Mutations in an antibody Fv directed at an actinomycete carrier domain

The target is a carrier domain-containing protein from Actinomycetes: MYEWLHKTLVTRLNLPQGGITPQATPEEAGLDSLAVTELVMVLKDELGVTVDEDELYELRTIGDIAAFLEARSGSGARGEPVVR

The starting Fv is: VH: QVQLPESGPRLVKPSETLSLTCSVSGESVSSTRYEYTWIRQHPGKGLEWIGNILGNWPKNYSPSLKTRLTISIDTSKNQFYLRLNSATAADTAVYYCARLDKRALFRGEDYTDSIVWGQGTTVTVSS VL: DIVMTQSPLSLPVTPGEPASISCRSSQSLETLYRRSVLDWYLQKPGQSPQLLIYLASNRESGVPDRFSGSGSGTYFTLKISRVEAEDVGVYYCMQLFRSPFTFGQGTKVEIK

Modelled complex:
């Protein structure tokens, strides 16, 4: 997941490669509000993963975001509750 | 219809804190769809972005104001705040509260404004 | 920070004549969906800024069709096909692509 995220931030969102490390904060990586919105749309379009932007804003590093996305991608849910 | 009335003292003494409130109606300030920001305009000058707030991420402040500036939200009152410490005459300006709809900016969704402005409030810093 | 540069800064006009204002950004304002995130505002004397054009070329509802926007990437133009007396004020371009959001210096349009 981290390698996919790094590639997406650099190649799709055109964020500076030098600022993106697992330990980087979103600010250090240049991941601003528009970039987060674009990332959420790419996640849905390319991986079928649904993420609320609020969930990303709780995370402190790019590595933490990758771990969160790894856990979420295993569920395949659009963030909807699994309640029947 | 979202509305963003600004309020606060119109006169601030030098060295005191400039404090403004934006009361948001028609939407919730807790949504991350909307980015809330302060913009000011000095007499006879252009527009200057001051800073914004978005979730728990570090707030973005104008570099020239960063050491004196605090922007905050109270979701229970649906209000958005500006606090500028150690005011000087150079802080005399019209201050605008503004809201950005991020989804409208890149999805091409139907919207009437890319940013919604309050009416502005004039703050004078003078003895 | 993305630097926005307007030209001209002062534009005296005769009513009925065309006017053109340019705006250049220090880096591309284009999103993944090929939209340039640039607005044009008119600030009439004593008023808040009023949106004219969004996403470089889309006219806001209620804005007369004599106003048009064009351009993409790093270079943008606002045109007024026939200037009217109510069009006087200061015109600003603004990028909303990356924080901090930044404005052009403003172009003062006035009747000569």
């Amino acid at each position: 997941m981290y390698e996919w995220l790094h590639k997406t931030l650099v190649t799709r969102l055109n964020l500076p490669q030098g600022g993106i490390t697992p330990q980087a904060t979103p600010e250090e990586a240049g991941l601003d509000s528009l970039a987060v919105t674009e990332l959420v749309m790419v996640l849905k379009d390319e991986l079928g993963v649904t993420v609320d932007e609020d969930e990303l804003y709780e995370l402190r590093t790019i590595g933490d975001i990758a771990a969160f996305l790894e856990a979420r991608s295993g569920s395949g849910a659009r963030g909807e509750p699994v309640v029947r | 219809q979202v509305q963003l009335p600004e309020s606060g003292p119109r006169l601030v003494k030098p060295s005191e804190t400039l404090s403004l409130t934006c009361s948001v109606s028609g939407e919730s300030v807790s949504s991350t769809r909307y980015e809330y920001t302060w913009i000011r305009q000095h007499p006879g000058k252009g527009l200057e972005w001051i800073g914004n707030i978005l979730g728990n991420w570090p707030k973005n402040y104008s570099p020239s104001l960063k050491t004196r500036l605090t922007i905050s939200i109270d979701t229970s009152k649906n209000q958005f705040y500006l606090r500028l410490n150690s005011a000087t005459a150079a802080d005399t300006a019209v201050y605008y509260c503004a809201r950005l709809d991020k989804r409208a900016l890149f999805r091409g969704e139907d919207y009437t404004d890319s940013i919604v402005w309050g009416q502005g409030t004039t703050v004078t810093v003078s003895s | 920070d993305i630097v926005m540069t307007q030209s001209p800064l002062s534009l005296p006009v005769t009513p009925g004549e065309p006017a053109s204002i340019s705006c250049r950004s220090s880096q591309s304002l284009e999103t993944l969906y090929r939209r340039s995130v640039l607005d044009w505002y008119l600030q009439k004397p004593g008023q808040s800024p009023q949106l004219l054009i969004y996403l470089a070329s889309n006219r806001e509802s209620g804005v007369p069709d004599r106003f048009s926007g064009s351009g993409s990437g790093t270079y943008f133009t606002l045109k007024i096909s026939r200037v009217e007396a109510e069009d006087v004020g200061v015109y600003y371009c603004m990028q909303l692509f990356r924080s901090p959001f930044t404005f052009g210096q403003g172009t003062k349009v006035e009747i000569k």

Numbering is sequential along each chain, and binder residues are marked heavy or light. All structures and binding changes described here are computational predictions, not observations.

The site is largely helical, with hydrophobic target residues (L34, V36, M41, Y57) set among acidic ones (E27, D32, E38, E53, D54). At the start, heavy W57 lies against target P26, L31, V36, L56 and Y57, while heavy K102 and light R98 form salt bridges with target E53 and E38, respectively. Each mutant is built on the running best, initially the starting Fv, and compared with it.

1. I read light Y33→H as a non-event for predicted binding. This CDR-L1 tyrosine hydrogen-bonds to target D45, whereas histidine rests against target M41. The new packing may offset the lost bond, and the starting Fv remains the running best.

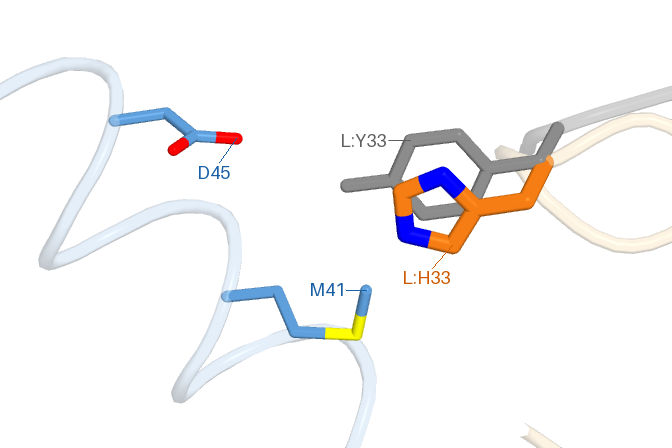
Light Y33→H near target M41 and D45, with the old side chain gray, the new one orange and target residues blue. In every panel, a dashed line is a polar contact in that particular model; the text counts only contacts that most of the models share.

2. Heavy N60→S can be regarded as neutral for modelled binding. Both polar side chains only graze target E27 from CDR-H2, so little seems to be at stake. Heavy W57 loses its packing on target L56 and its hydrogen bond to the target Y57 backbone, at no evident cost. Asparagine stays.

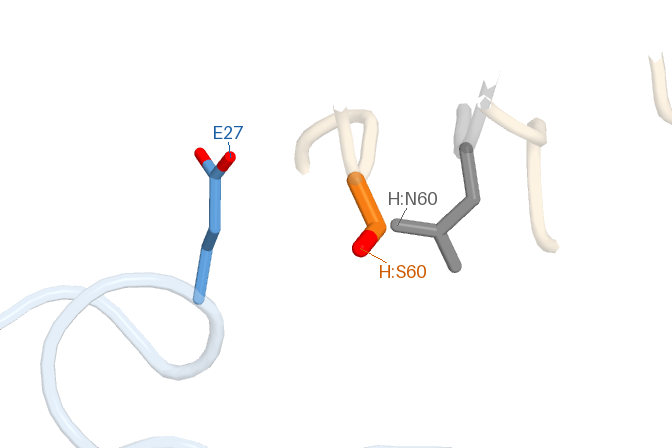
Heavy N60→S beside target E27.

3. With heavy P58→D, the predicted affinity falls. Proline in CDR-H2 lies at the fringe of target E27, and the aspartate cannot be placed reliably. Charge repulsion, or a less rigid loop next to heavy W57, could be responsible, but neither is established. Proline is retained.

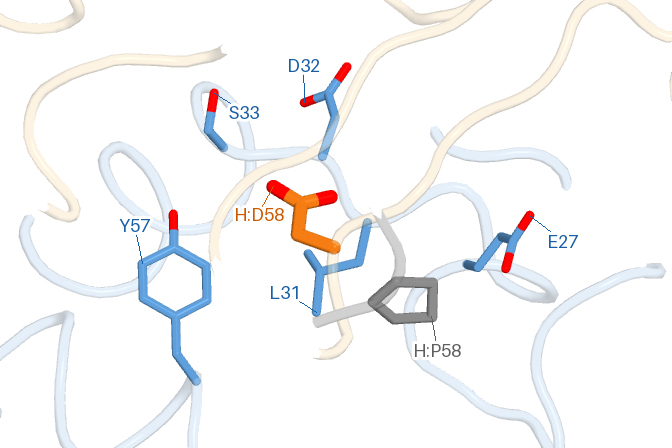
Heavy P58→D with target E27, L31, D32, S33 and Y57.

4. Upon heavy F106→L, heavy R107→Y and light F97→L together, the complex is predicted to form about as readily. In CDR-H3, heavy L106 covers target L34, T37, E38 and M41 as phenylalanine does, and heavy Y107 takes over arginine's contact with target M41. In CDR-L3, light L97 only brushes target D32 and L34, losing the ring's packing on the latter. Largely preserved packing may explain the tolerance. None is adopted.

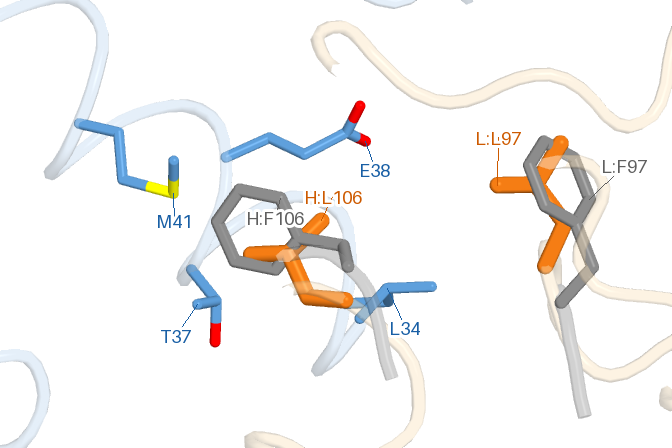
Heavy F106→L and light F97→L with target L34, T37, E38 and M41.

5. If we introduce heavy T32→I, heavy L54→F and light T31→R, we see steady modelled binding. Heavy I32 in CDR-H1 still packs on target D54 and Y57 but has no hydroxyl to bond to the aspartate. Heavy F54 in CDR-H2 keeps leucine's contacts with target S33 and Y57. In CDR-L1, light R31 turns a marginal contact into salt bridges with target D32 and E38, while light R98 loses its bridge to target E38 and light S99 its backbone bond to target D32. Gains and losses may cancel, and the set is dropped.

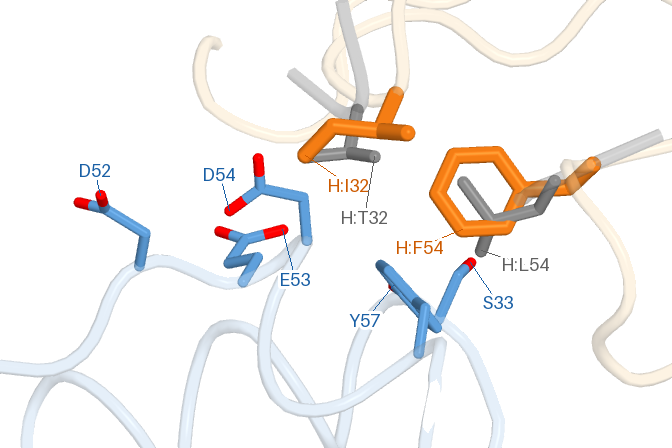
Heavy T32→I and L54→F with target S33, D54 and Y57.

6. Consider heavy L54→V: the predicted affinity is neither raised nor lowered. Valine reaches target S33 and Y57, as leucine and phenylalanine do, suggesting that this position accepts hydrophobic side chains of varied size. The running best is unchanged.

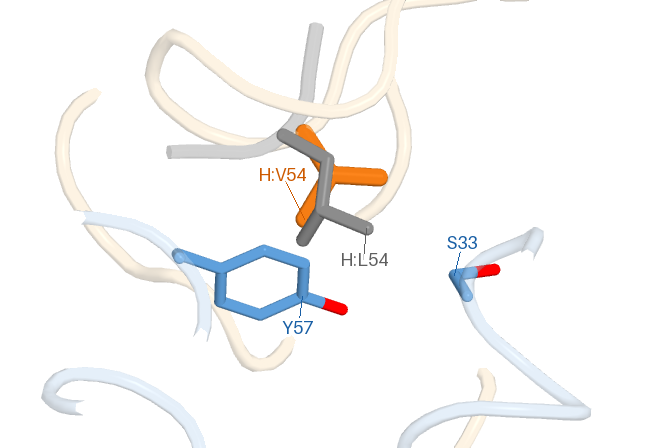
Heavy L54→V with target S33 and Y57.

7. In my reading, heavy T32→S is of no real consequence for predicted binding. Serine gives up threonine's hydrogen bond to target D54 and its packing on target D54 and Y57. New contacts nearby, from heavy N56 to target Y57 and E58 and from heavy P58 to target T25, may compensate. Threonine stays.

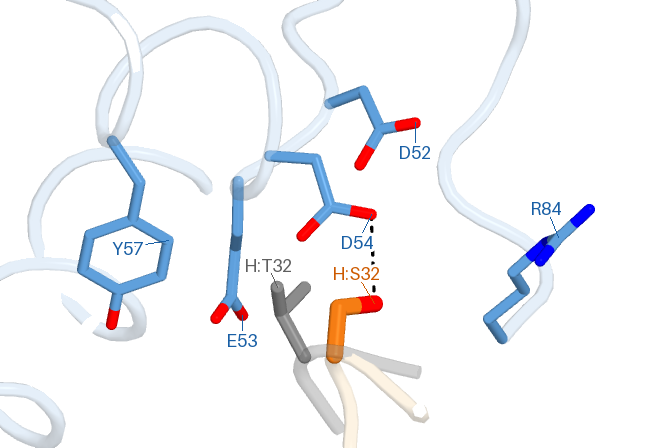
Heavy T32→S near target E53, D54 and Y57.

8. Light F97→Y can be thought of as an upgrade to modelled binding. Phenylalanine packs on target L34, whereas tyrosine hydrogen-bonds to target N14 in a neighbouring loop. Light R98 also settles against target A35, though heavy F106 leaves target M41. The added hydroxyl, giving the ring a polar partner, is the likely source of the gain. This mutant becomes the running best.

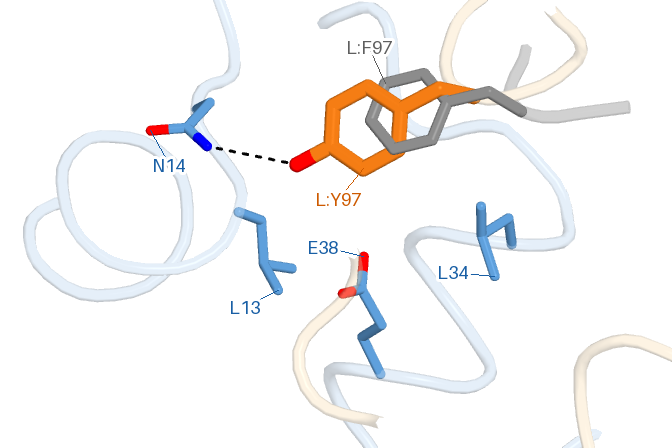
Light F97→Y with target L13, N14, L34 and E38.

9. With light S99→P, the computed affinity drops. The backbone of this CDR-L3 serine hydrogen-bonds to target D32, while proline, lacking an amide hydrogen, merely packs there. Light R98 also loses target A35. Removing serine's polar groups beside a carboxylate probably costs more than the packing returns, and serine is kept.

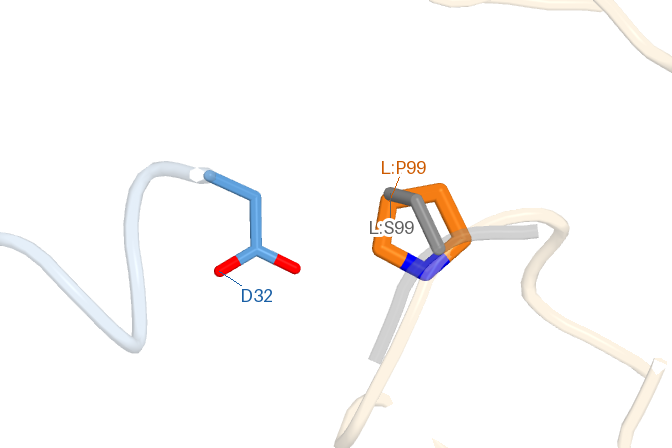
Light S99→P beside target D32.

10. Upon light S99→A, the complex is predicted to form less readily. Alanine preserves the backbone hydrogen bond to target D32, so the contacts do not explain the loss. Both replacements remove the hydroxyl, which suggests that the serine side chain itself matters. Serine again stays.

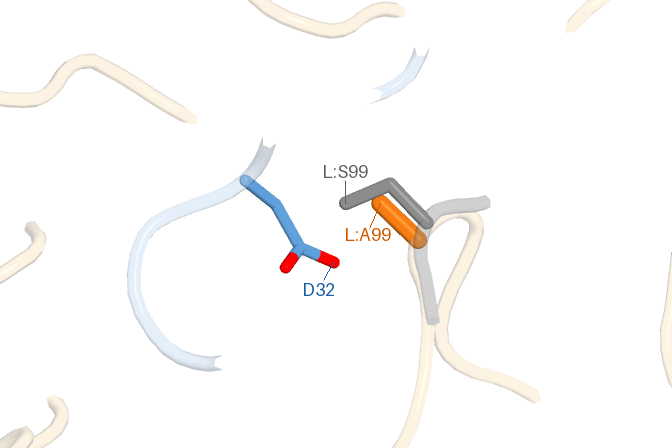
Light S99→A beside target D32.

11. If we introduce heavy L105→K, modelled binding holds steady. Neither residue at this CDR-H3 position keeps a stable contact with the target, so the added charge appears to find no partner. Hydrogen bonds appear from heavy N56 to target E58 and from heavy W57 to the target L59 backbone, without a net benefit. Leucine is retained.

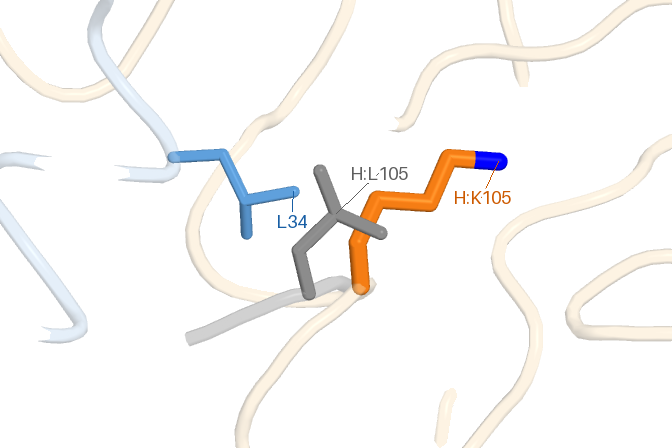
Heavy L105→K near target L34.

12. Consider heavy E35→I: relative to the running best, the predicted affinity is lowered. The CDR-H1 glutamate hydrogen-bonds to target S33, which isoleucine scarcely reaches, and light Y97 also loses its bond to target N14. Heavy F106 and R107 gain packing on target M41, but this apparently cannot replace the polar contacts. The mutation is discarded.

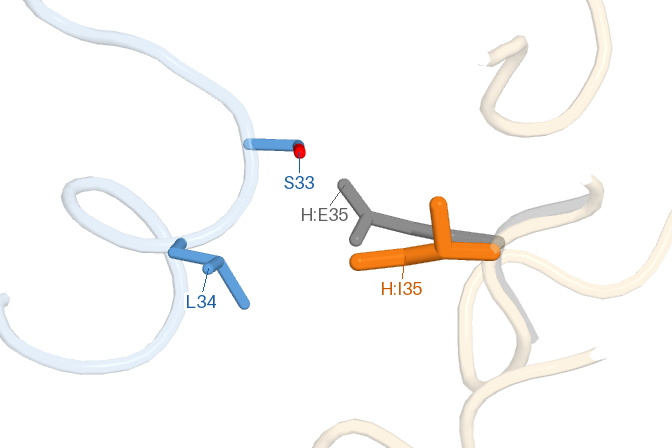
Heavy E35→I with target S33 and L34, the old binder laid onto the new pose.

13. I count heavy K59→R, heavy F106→T and light T31→S together as a gain for predicted binding. Heavy R59 in CDR-H2, like lysine, only skims target E27. Heavy T106 and light S31 are smaller than their predecessors and relax their packing on target T37 and L34, respectively, while light Y33 gains packing on target E38. Reduced bulk may let CDR-L1 settle against this helix, though no single mutation can be credited. All three enter the running best.

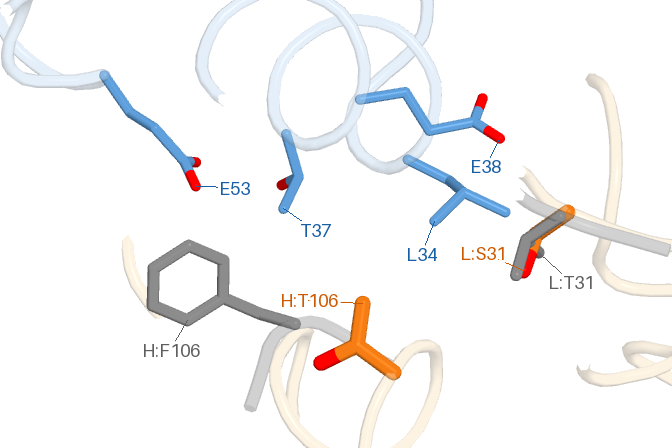
Heavy F106→T and light T31→S with target L34, T37 and E38.

14. Light S31→K amounts to a large downgrade to modelled binding. Where serine makes only glancing contact, lysine packs on target L34 and E38 and forms a salt bridge with the latter. However, light L32 loses target M41, and light Y33 leaves target T37 and bonds to target D45. The long side chain may displace its neighbours. Arginine is tolerated here in mutant 5, with other mutations and an earlier background, so the penalty may depend on context. Serine is kept.

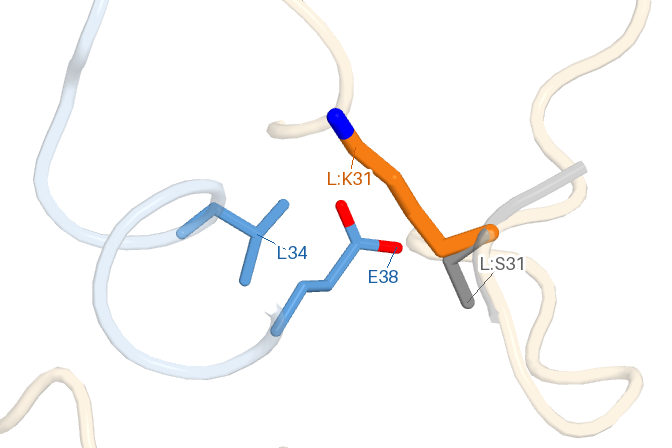
Light S31→K with target L34 and E38.

15. With light Y97→W, the predicted affinity falls. In the running best, tyrosine both packs on target L34 and hydrogen-bonds to target N14, and tryptophan keeps only the packing. Light R98 gains a salt bridge to target D32, while light L32 loses target M41. Phenylalanine and leucine also lack the bond to target N14, supporting a specific role for the hydroxyl. Tyrosine remains.

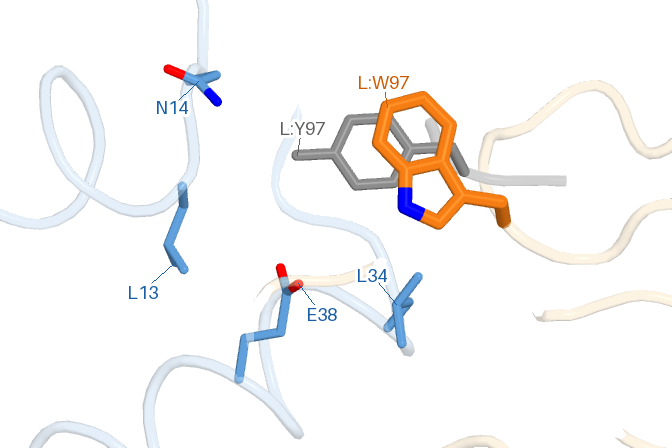
Light Y97→W with target L13, N14, L34 and E38.

16. Upon heavy Y111→L, the complex is predicted to form more readily. Neither side chain at this CDR-H3 position has a lasting contact with the target, so the interface offers no explanation. An effect on loop conformation is conceivable. The mutant becomes the running best.

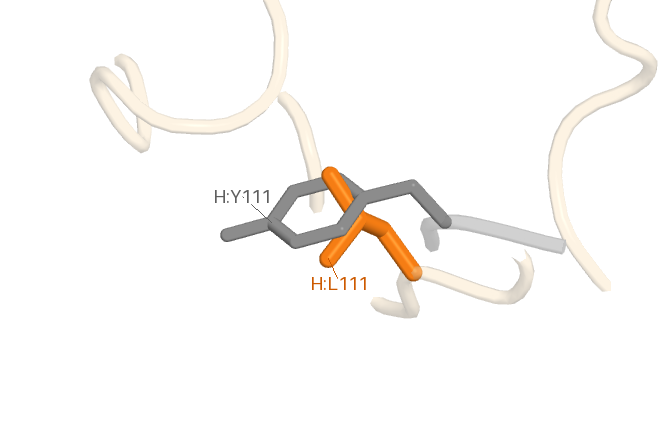
Heavy Y111→L, with no target residue close enough to be drawn.

17. If we introduce light Y33→T, we see looser modelled binding. Tyrosine now spans target T37, E38 and M41, whereas threonine reaches only the methionine. Light L32 also loses target M41, and light S99 its side-chain bond to target D32. Histidine is tolerated in mutant 1, so a ring may be what suits this helix face, although the backgrounds differ. Tyrosine stays.

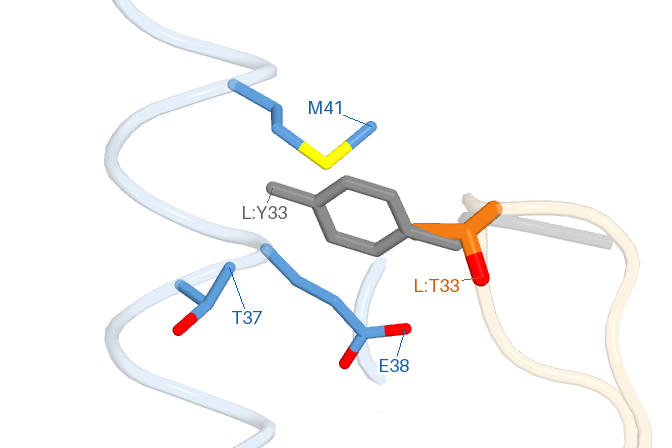
Light Y33→T with target T37, E38 and M41.

18. Consider light S99→P on the present running best: the predicted affinity is greatly lowered. Serine now bonds to target D32 through both backbone and side chain, and proline replaces these bonds with packing alone. Heavy K102 also loses its salt bridge to target E53, heavy L105 its contact with target L34, and light L32 its contact with target M41. The spread of losses suggests that this serine helps to position the whole Fv, and it is retained.

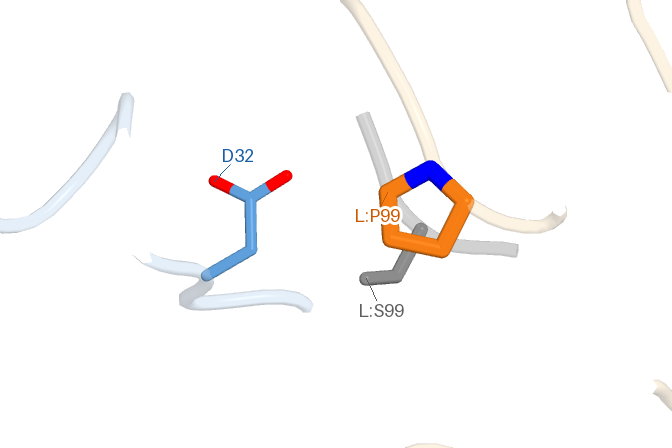
Light S99→P beside target D32.

The best design overall is mutant 16, which carries heavy K59→R, F106→T and Y111→L with light T31→S and F97→Y. It is predicted to bind far better than the starting Fv, with moderate confidence in the modelled interface.

Its sequence is: VH: QVQLPESGPRLVKPSETLSLTCSVSGESVSSTRYEYTWIRQHPGKGLEWIGNILGNWPRNYSPSLKTRLTISIDTSKNQFYLRLNSATAADTAVYYCARLDKRALTRGEDLTDSIVWGQGTTVTVSS VL: DIVMTQSPLSLPVTPGEPASISCRSSQSLESLYRRSVLDWYLQKPGQSPQLLIYLASNRESGVPDRFSGSGSGTYFTLKISRVEAEDVGVYYCMQLYRSPFTFGQGTKVEIK

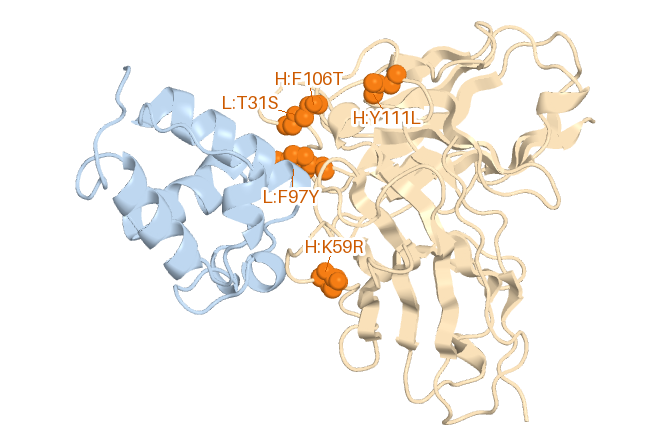
The final complex, with the target pale blue, the binder pale orange and side chains that differ from the start as orange spheres.

For this target, the predictions favor well-placed hydrogen-bonding groups: tyrosine at light 97 for target N14, serine at light 99 for target D32, and glutamate at heavy 35 for target S33. They also favor a ring at light 33 which, with light L32, covers target T37, E38 and M41. Heavy W57 fills a largely hydrophobic patch, and heavy K102, heavy K66 and light R98 pair with target E53, E27 and E38, respectively, though none of these binder residues is tested by mutation. Heavy 32, 54, 60 and 105 tolerate the replacements tried. Small residues at heavy 106 and light 31 are favored only as a set with heavy R59, and leucine at heavy 111 helps for reasons unknown.

The predictions argue against proline or alanine at light 99, tryptophan at light 97, threonine at light 33, lysine at light 31, isoleucine at heavy 35 and aspartate at heavy 58. Although the site is acidic, an added salt bridge does not by itself improve predicted binding, and the models favor preserving the surrounding packing and hydrogen bonds.